Antibody variants against a DUF7832 domain-containing protein

The target is a DUF7832 domain-containing protein from Gammaproteobacteria: MIVRKYDDIDWHTGGDFPADLNASHARTHIALFLEWAIRRGHESDTLRSLHPDALHSIRQGKLSGKDLLAQCCDDKLTSDDLSETGNGFAQAYYEASYLEDYVDLSDDDLPTLYHEPYDQKKARDICEKLDARFHQWSKQLDHE

The starting antibody Fv, with each chain numbered sequentially: VH: QITLKESGPTLVKPTQTLTLTCTVSGFKLKKWNIHWIRQPPGKALEWLGVIFAISEKVYNAAFMSRLTITKDNSKNQVVLTMNNMDPVDTATYYCARLKPLIPSLPYWGQGTLVTVSS VL: DIQMTQSPSSLSASVGDRVTITCKASQDIRSWLAWYQQKPGKAPKLLIYDASIRKTGVPDRFSGSGYGTDFTFTISSLQPEDIATYFCQQLKSYPWTFGQGTKLEIK

Co-folded model of the target and the binder:
């Protein structure tokens, strides 16, 4: 069983990271993807088995995806976090396109994608984008 | 499609100022950092510096007395200026962009060879 | 500055051979290392990032390993199209620095 790492906050916090921000700002885009996955039922059986209360709290709005990422996922997004369908999508989309989409939806007045806020409006905008991309990806599978 | 392309003179005389332009497409320049790297013929790559999305700069100390990097977000252009060129500065000059989810430099321009000679 | 010392500087091998190239960092860079292939007159092409992760589309014969200061790049079975110069880069801290390169030739 090969574990695929899709993202890691350490990948962002090297020499190219904004000098005015601390490393926790690298969580936002990862957290928003993970929240989308949980809300759409694309989380893994491993996460359901190990962290059922955290997933319930995410769905109730009592725990943030940032908290889940830090406390339960070691600040990484890996194939162990996603279902078979979730991994199919992430393999096709995450590395290739997610961060570009995230930046395209970012506030033009903010300096970098890492300055983007973690709030309900951002979560909604990202969720709508991810839903559209997931739908597009699913149609491509149907034509195979 | 993300692209970067270097343009500018291919021949300069010693003591002259080199000006190179990196024109980007497929992404918003104001949101991303751009690096300049050069390679003397047959030698290792040398990192020259970076201009951040917020227009702050970090230069390699070996070049910082002669080096200026600026940008114009509306034109999708980053400009490298290097004063007092010398034959040892003969190199292929590249601009490049990092991709955070591949924490490395997957996006390079094709490079431009600049020859410094009388 | 973090120095990257690469060896060997040149290598001759036959098609089908296993090729190994090493880089040593003068300071701990964890896994912040990439491997590039460069053919004459071309920009570098990324092969391996985060020390060991193969970029999508790169053939399985290319691999990397290491953590900290000692890193290894391997071509498991050399092919004729692999004639190129290979080099490592650290991305831990500025100035970013590159290995001197290994020129790979076919016997």
């Amino acid at each position: 069983m090969i574990v695929r790492k899709y993202d890691d906050i350490d990948w962002h916090t090297g020499g190219d990271f904004p000098a005015d921000l601390n490393a926790s700002h690298a969580r936002t885009h990862i957290a928003l993807f993970l929240e989308w996955a949980i809300r759409r039922g694309h989380e893994s059986d491993t996460l359901r088995s190990l962290h059922p209360d955290a997933l319930h709290s995410i769905r109730q709005g009592k725990l943030s995806g940032k908290d889940l990422l830090a406390q339960c996922c070691d600040d990484k997004l890996t194939s162990d976090d996603l279902s078979e369908t979730g991994n199919g999508f992430a393999q096709a989309y995450y590395e290739a396109s997610y961060l570009e989409d995230y930046v395209d939806l970012s506030d033009d007045d903010l300096p970098t994608l890492y300055h983007e806020p973690y709030d309900q409006k951002k979560a909604r905008d990202i969720c709508e984008k991810l839903d559209a991309r997931f739908h597009q990806w699913s149609k491509q599978l149907d034509h195979e | 499609q993300i692209t970067l392309k270097e343009s500018g003179p291919t021949l300069v005389k010693p003591t002259q100022t080199l000006t190179l332009t990196c024109t980007v497409s497929g992404f918003k320049l104001k949101k991303w950092n751009i690096h300049w790297i050069r390679q003397p013929p047959g030698k290792a790559l040398e990192w020259l510096g970076v201009i951040f999305a917020i227009s702050e700069k970090v230069y390699n100390a070996a070049f910082m007395s002669r080096l200026t990097i600026t940008k114009d977000n509306s034109k999708n252009q980053v400009v490298l200026t290097m004063n007092n060129m010398d034959p040892v500065d003969t190199a292929t000059y590249y601009c490049a962009r990092l991709k955070p989810l591949i924490p490395s430099l997957p996006y390079w321009g094709q490079g431009t060879l600049v020859t410094v000679s009388s | 500055d973090i120095q990257m010392t690469q060896s060997p500087s040149s290598l001759s091998a036959s098609v089908g051979d296993r090729v190994t190239i090493t880089c040593k960092a003068s300071q701990d860079i964890r896994s912040w290392l990439a491997w590039y292939q460069q053919k004459p007159g071309k920009a570098p092409k990324l092969l391996i990032y985060d020390a060991s992760i193969r970029k999508t589309g790169v053939p399985d014969r290319f691999s990397g390993s290491g953590y900290g200061t000692d890193f290894t790049f391997t071509i498991s079975s050399l092919q004729p199209e692999d004639i190129a110069t290979y080099f490592c880069q650290q991305l831990k801290s500025y100035p970013w620095t590159f290995g001197q390169g290994t020129k790979l030739e076919i016997k």

All structures and mutation effects described here come from computation, not from experiment.

What does heavy Val50→Ile + heavy Phe52→Leu + heavy Leu101→Phe + light Asp50→Asn do? In CDR-H2, Val50 grazes target Asp16 and Phe52 rests against it. Leu101 in CDR-H3 touches target Asp7, Tyr94 and Leu99, while Asp50 in CDR-L2 forms a salt bridge with target Lys5 and a hydrogen bond with Trp11. The set is predicted to be harmless but no gain, so the start remains the current lead. The pose shifts, and Phe101 reaches target His12, His29, Leu99, Tyr102, Leu113 and Tyr114. Both CDR-H2 positions leave target Asp16, and Asn50 merely touches Trp11, so gains and losses may cancel.

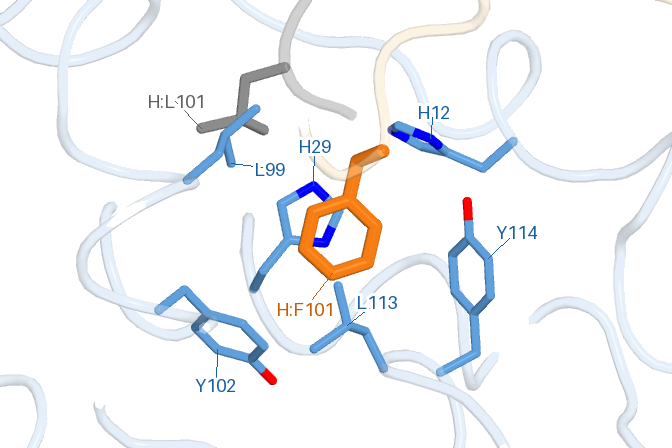
Heavy Leu101→Phe near target His12, Leu99 and Tyr114, with the old binder overlaid on the new pose, the old side chain gray, the new one orange and target residues blue. Here and below, any dashes link polar atoms that lie close in one sampled model; the text counts only contacts that most of the models share.

How does light Arg30→His fare, given that this CDR-L1 arginine forms a salt bridge with target Asp10? It is predicted to be harmful, and the complex cannot be modelled reliably. Histidine, shorter and mostly uncharged, is probably a poorer partner for the aspartate.

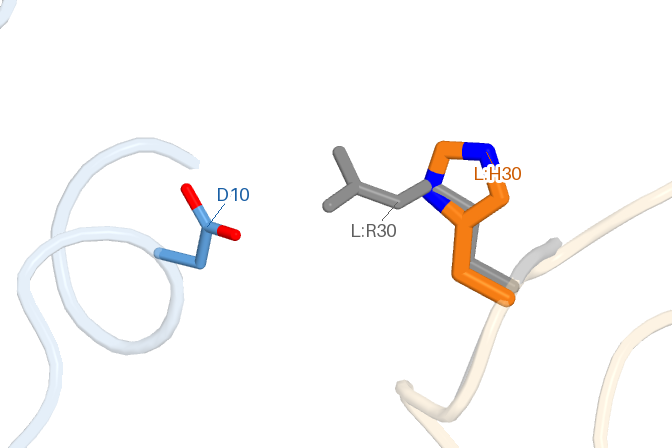
Light Arg30→His beside target Asp10.

What about heavy Lys31→His in CDR-H1? The lysine lies against target Val103 and hydrogen-bonds to Ser106 and the backbones of Asp107 and Leu110. The mutation is predicted to be harmless, leaving the lead unchanged. His31 keeps only the Val103 contact, and light Arg30 loses its salt bridge, which suggests that these polar links are not essential in themselves.

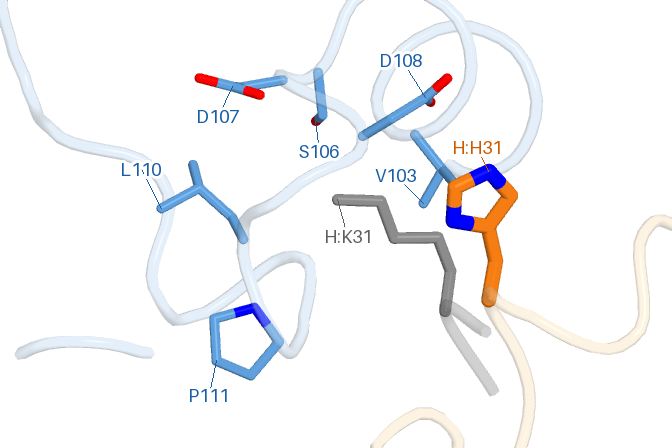
Heavy Lys31→His with target Val103, Ser106, Asp107 and Leu110.

What follows from heavy Leu101→Asn, where the leucine touches target Asp7, Tyr94 and Leu99? This is predicted to be very helpful and becomes the current lead. Asn101 touches only Leu99, but heavy Lys99 gains a salt bridge to target Glu100, heavy Trp32 meets the same glutamate, and heavy Lys28 bonds to the backbone of target Asp104. Although a few other contacts go, a compact polar residue may let the surrounding loops settle better.

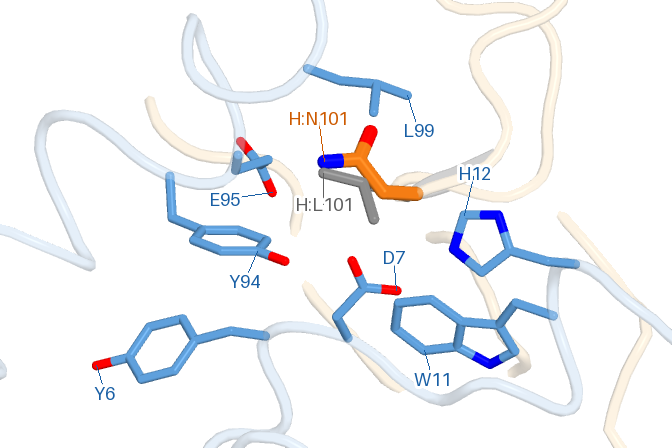
Heavy Leu101→Asn among target Asp7, Tyr94 and Leu99.

How does heavy Ile54→Thr affect the design, when this CDR-H2 isoleucine sits against target Pro111? It is predicted to be helpful and is carried forward. Thr54 only brushes target Pro111 and Thr112, while heavy Asn33 gains a hydrogen bond to target Asp16. A smaller, more polar side chain may be easier to accommodate beside this loop.

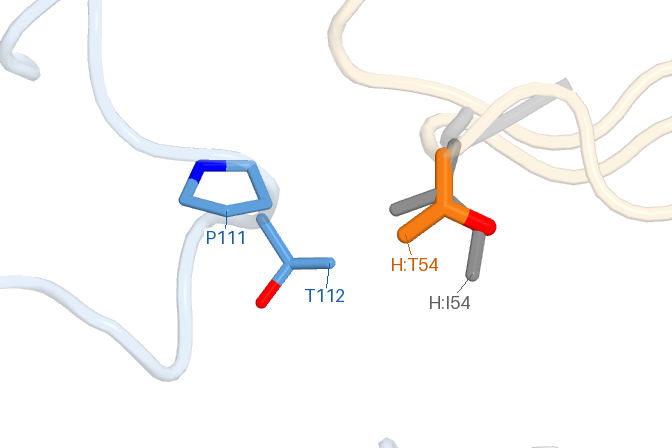
Heavy Ile54→Thr next to target Pro111 and Thr112.

What happens with heavy Pro103→Met, at a CDR-H3 position resting on target Trp11? The mutation is predicted to be very harmful. Methionine still touches Trp11, but light Trp32 no longer does, and heavy Lys99 loses its bond to the backbone of target Ala96. Proline's rigidity probably holds the loop in a shape that serves its neighbours.

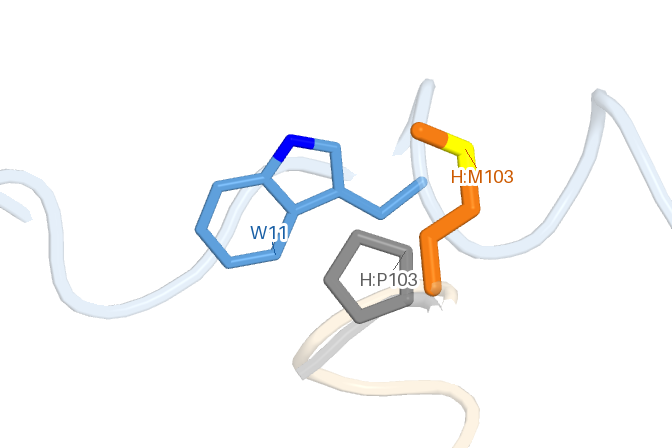
Heavy Pro103→Met against target Trp11.

What is the effect of heavy Lys28→His + heavy Lys31→Phe + light Tyr49→Asn + light Thr56→Arg? Lys28 in CDR-H1 pairs with target Asp108 and bonds to the backbones of Val103 and Asp104, while Lys31 contacts target Val103, Asp107, Asp108 and Leu110. Framework Tyr49 hydrogen-bonds to target Arg4 and Glu95, and Thr56 in CDR-L2 also bonds to Glu95. Together they are predicted to be very harmful. No dependable pose emerges, so the contacts cannot show which mutation is responsible.

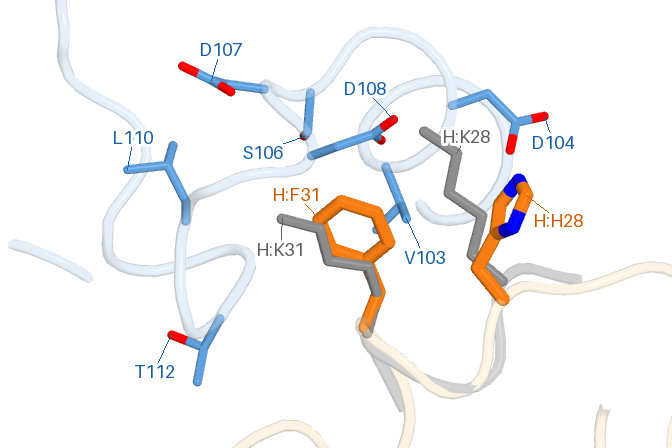
Heavy Lys28→His + heavy Lys31→Phe near target Val103, Asp104, Asp108 and Leu110.

Does heavy Lys30→Asn matter, when this CDR-H1 lysine bonds to the backbone of target Asp108? It is predicted to be harmful. Asn30 only skims target Asp108 and Pro111, and heavy Lys28 loses its hold on target Val103 and Asp104. Lysine's reach and positive charge likely suit this acidic stretch.

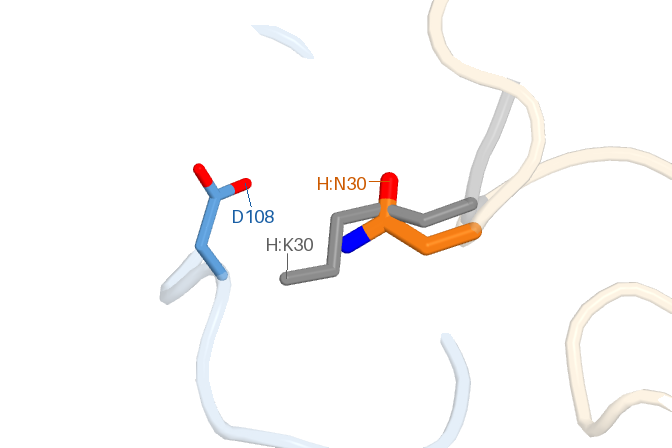
Heavy Lys30→Asn beside target Asp108.

What of heavy Lys28→Arg, replacing the lysine that links target Val103, Asp104 and Asp108? This round is predicted to be harmless, and the lead keeps its lysine. Arginine preserves the Asp108 salt bridge and the Val103 backbone bond, and exchanges Asp104 for target Ser106. Either long, positive side chain seems to serve.

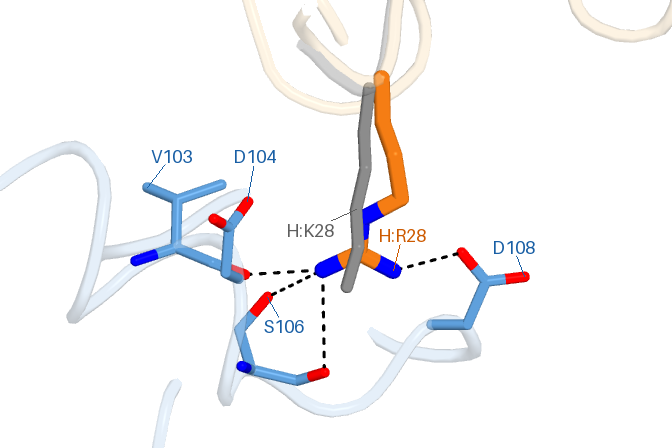
Heavy Lys28→Arg with target Val103, Asp104, Ser106 and Asp108.

How does heavy Asn101→Tyr + heavy Pro103→Val + light Asp50→Ser + light Tyr94→Leu compare with the lead? Asn101 touches target Leu99, Pro103 touches target Trp11, Asp50 holds target Lys5 and Trp11, and Tyr94 in CDR-L3 hydrogen-bonds to target Asp16. The combination is predicted to be very harmful. Tyr101 spreads across target Trp11, Glu95 and Leu99, and heavy Val103 and light Ser50 still reach Trp11, but the Lys5 salt bridge disappears and light Leu94 finds no lasting partner. Lost polar links, extra bulk and the missing proline could all contribute.

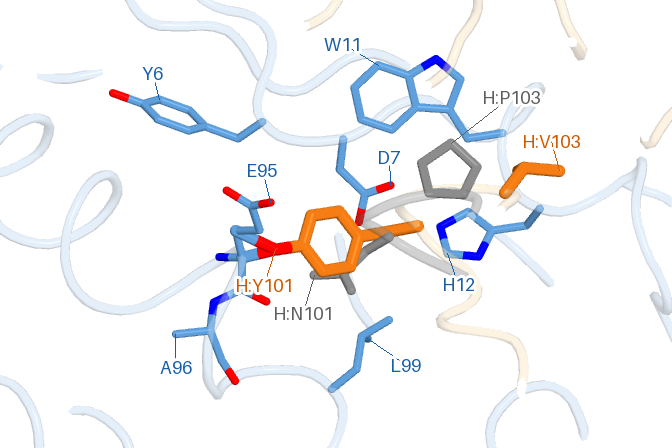
Heavy Asn101→Tyr + heavy Pro103→Val near target Trp11, Glu95 and Leu99.

What does light Tyr94→Phe do, at the residue that hydrogen-bonds to target Asp16? The prediction is that it is harmful. The ring now lies against target Gly15 without that bond, suggesting that the hydroxyl matters. Heavy Lys28 also loses contacts with target Val103 and Asp104, so the cost may not be purely local.

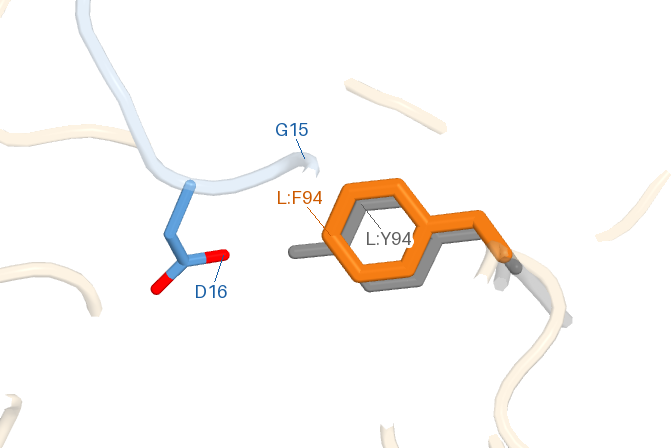
Light Tyr94→Phe beside target Gly15 and Asp16.

What comes of heavy Phe27→Met + heavy Phe52→Ile + heavy Leu98→Thr + light Tyr49→Ile? Phe27 in CDR-H1 grazes target Glu100, Phe52 rests on target Asp16, Leu98 in CDR-H3 just reaches that aspartate, and Tyr49 hydrogen-bonds to target Arg4 and Glu95. This round is predicted to be harmful. Ile52 stays against Asp16, but the other three new residues make no lasting contact. Heavy Lys99 and Tyr107 add contacts with target Glu100, apparently without making up the difference. Losing the bonds of light Tyr49 is a plausible cause, though no variant isolates it.

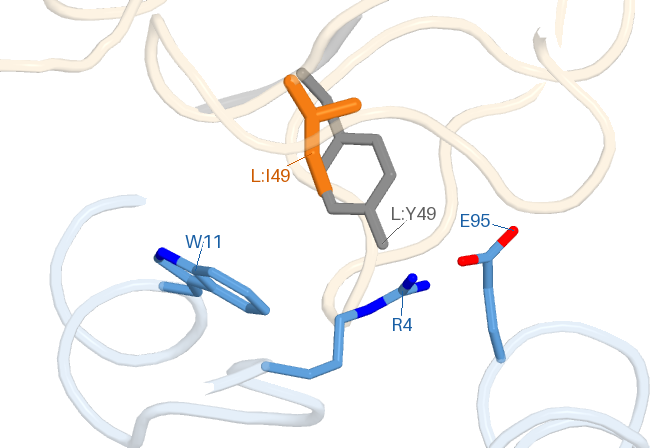
Light Tyr49→Ile near target Arg4, Trp11 and Glu95.

How does heavy Lys99→Arg in CDR-H3 turn out? The lysine bonds to the backbones of target Glu95 and Ala96 and forms a salt bridge with Glu100. The swap is predicted to be harmful. Arginine keeps all of these and adds contact with target Ala96 and Leu99, so its own contacts do not explain the result. Heavy Lys28 lets go of target Val103 and Asp104, hinting that the larger group disturbs the fit elsewhere.

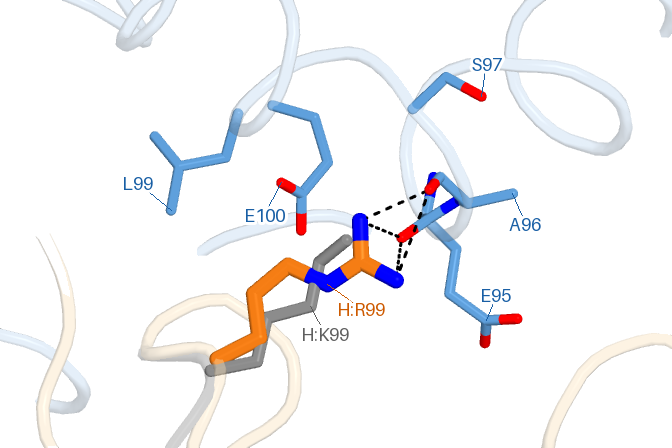
Heavy Lys99→Arg with target Glu95, Ala96, Leu99 and Glu100.

What about heavy Asn101→Arg, where the asparagine touches target Leu99? It is predicted to be very harmful, and no reliable model of the complex results. A long, charged side chain may not fit where the compact asparagine does.

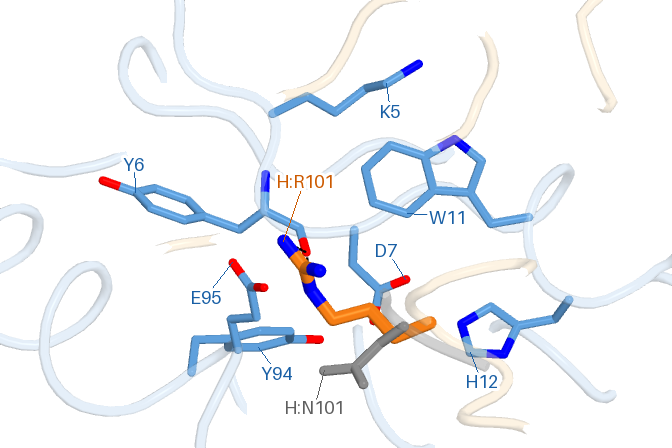
Heavy Asn101→Arg near target Asp7, Trp11, His12 and Tyr94.

How does heavy Lys31→Phe + heavy Ser55→Gly + heavy Leu98→Tyr + light Thr56→Val fare? Lys31 lies against target Val103 and Asp108 and bonds to the backbones of Asp107 and Leu110. Ser55 in CDR-H2 has no regular partner, Leu98 skims target Asp16, and Thr56 bonds to target Glu95 through both backbone and side chain. The set is predicted to be helpful and becomes the current lead. Phe31 nestles among target Val103, Ser106, Asp108, Leu110 and Thr112, while Val56 rests on Glu95 and keeps the backbone bond. Gly55 stays clear, and Tyr98 only brushes target Trp11. The broad packing of Phe31 may contribute, but it also appeared in a very harmful combination, and no single mutation can take the credit.

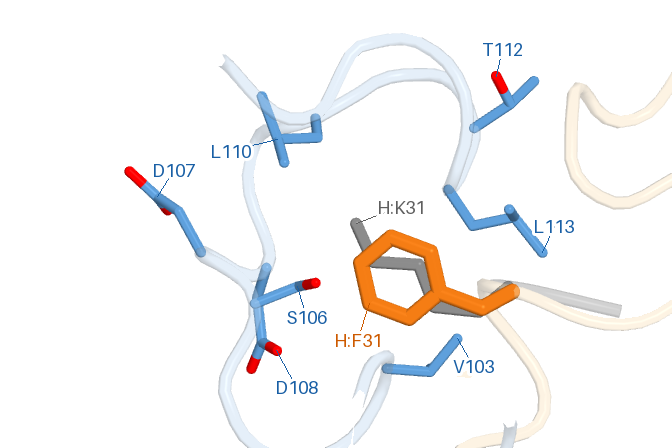
Heavy Lys31→Phe among target Val103, Ser106, Asp108, Leu110 and Thr112.

The best design overall carries heavy Lys31→Phe + heavy Ile54→Thr + heavy Ser55→Gly + heavy Leu98→Tyr + heavy Leu101→Asn + light Thr56→Val. It is predicted to be far better than the start, and its interface is modelled with confidence. Its sequence is: VH: QITLKESGPTLVKPTQTLTLTCTVSGFKLKFWNIHWIRQPPGKALEWLGVIFATGEKVYNAAFMSRLTITKDNSKNQVVLTMNNMDPVDTATYYCARYKPNIPSLPYWGQGTLVTVSS VL: DIQMTQSPSSLSASVGDRVTITCKASQDIRSWLAWYQQKPGKAPKLLIYDASIRKVGVPDRFSGSGYGTDFTFTISSLQPEDIATYFCQQLKSYPWTFGQGTKLEIK

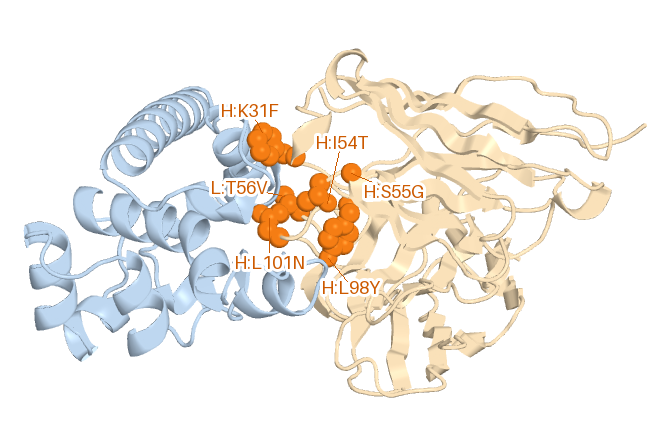
The whole final complex, with the target pale blue, the binder pale orange and the side chains that differ from the start as orange spheres.

Against this target, the predictions favor positive side chains facing its acidic stretch: lysine or arginine at heavy 28 and lysine at heavy 30 near target Asp108, with heavy Arg97 and Lys99 at target Glu100. In CDR-H3 they favor a compact asparagine at heavy 101 beside target Leu99 and a rigid proline at heavy 103 against target Trp11. Heavy 54 does better with threonine than isoleucine, and heavy 31 can accept a ring against target Val103. On the light chain, the best model keeps Tyr94 bonded to target Asp16, Asp50 to target Lys5 and Trp11, and Tyr49 to target Glu95, though the last two were varied only in combinations.

The predictions argue against leucine or arginine at heavy 101, methionine at heavy 103, arginine at heavy 99, asparagine at heavy 30, histidine at light 30 and removal of the hydroxyl at light 94. A side chain that touches more of the target is not necessarily favored, since its effect on the rest of the interface appears to matter too.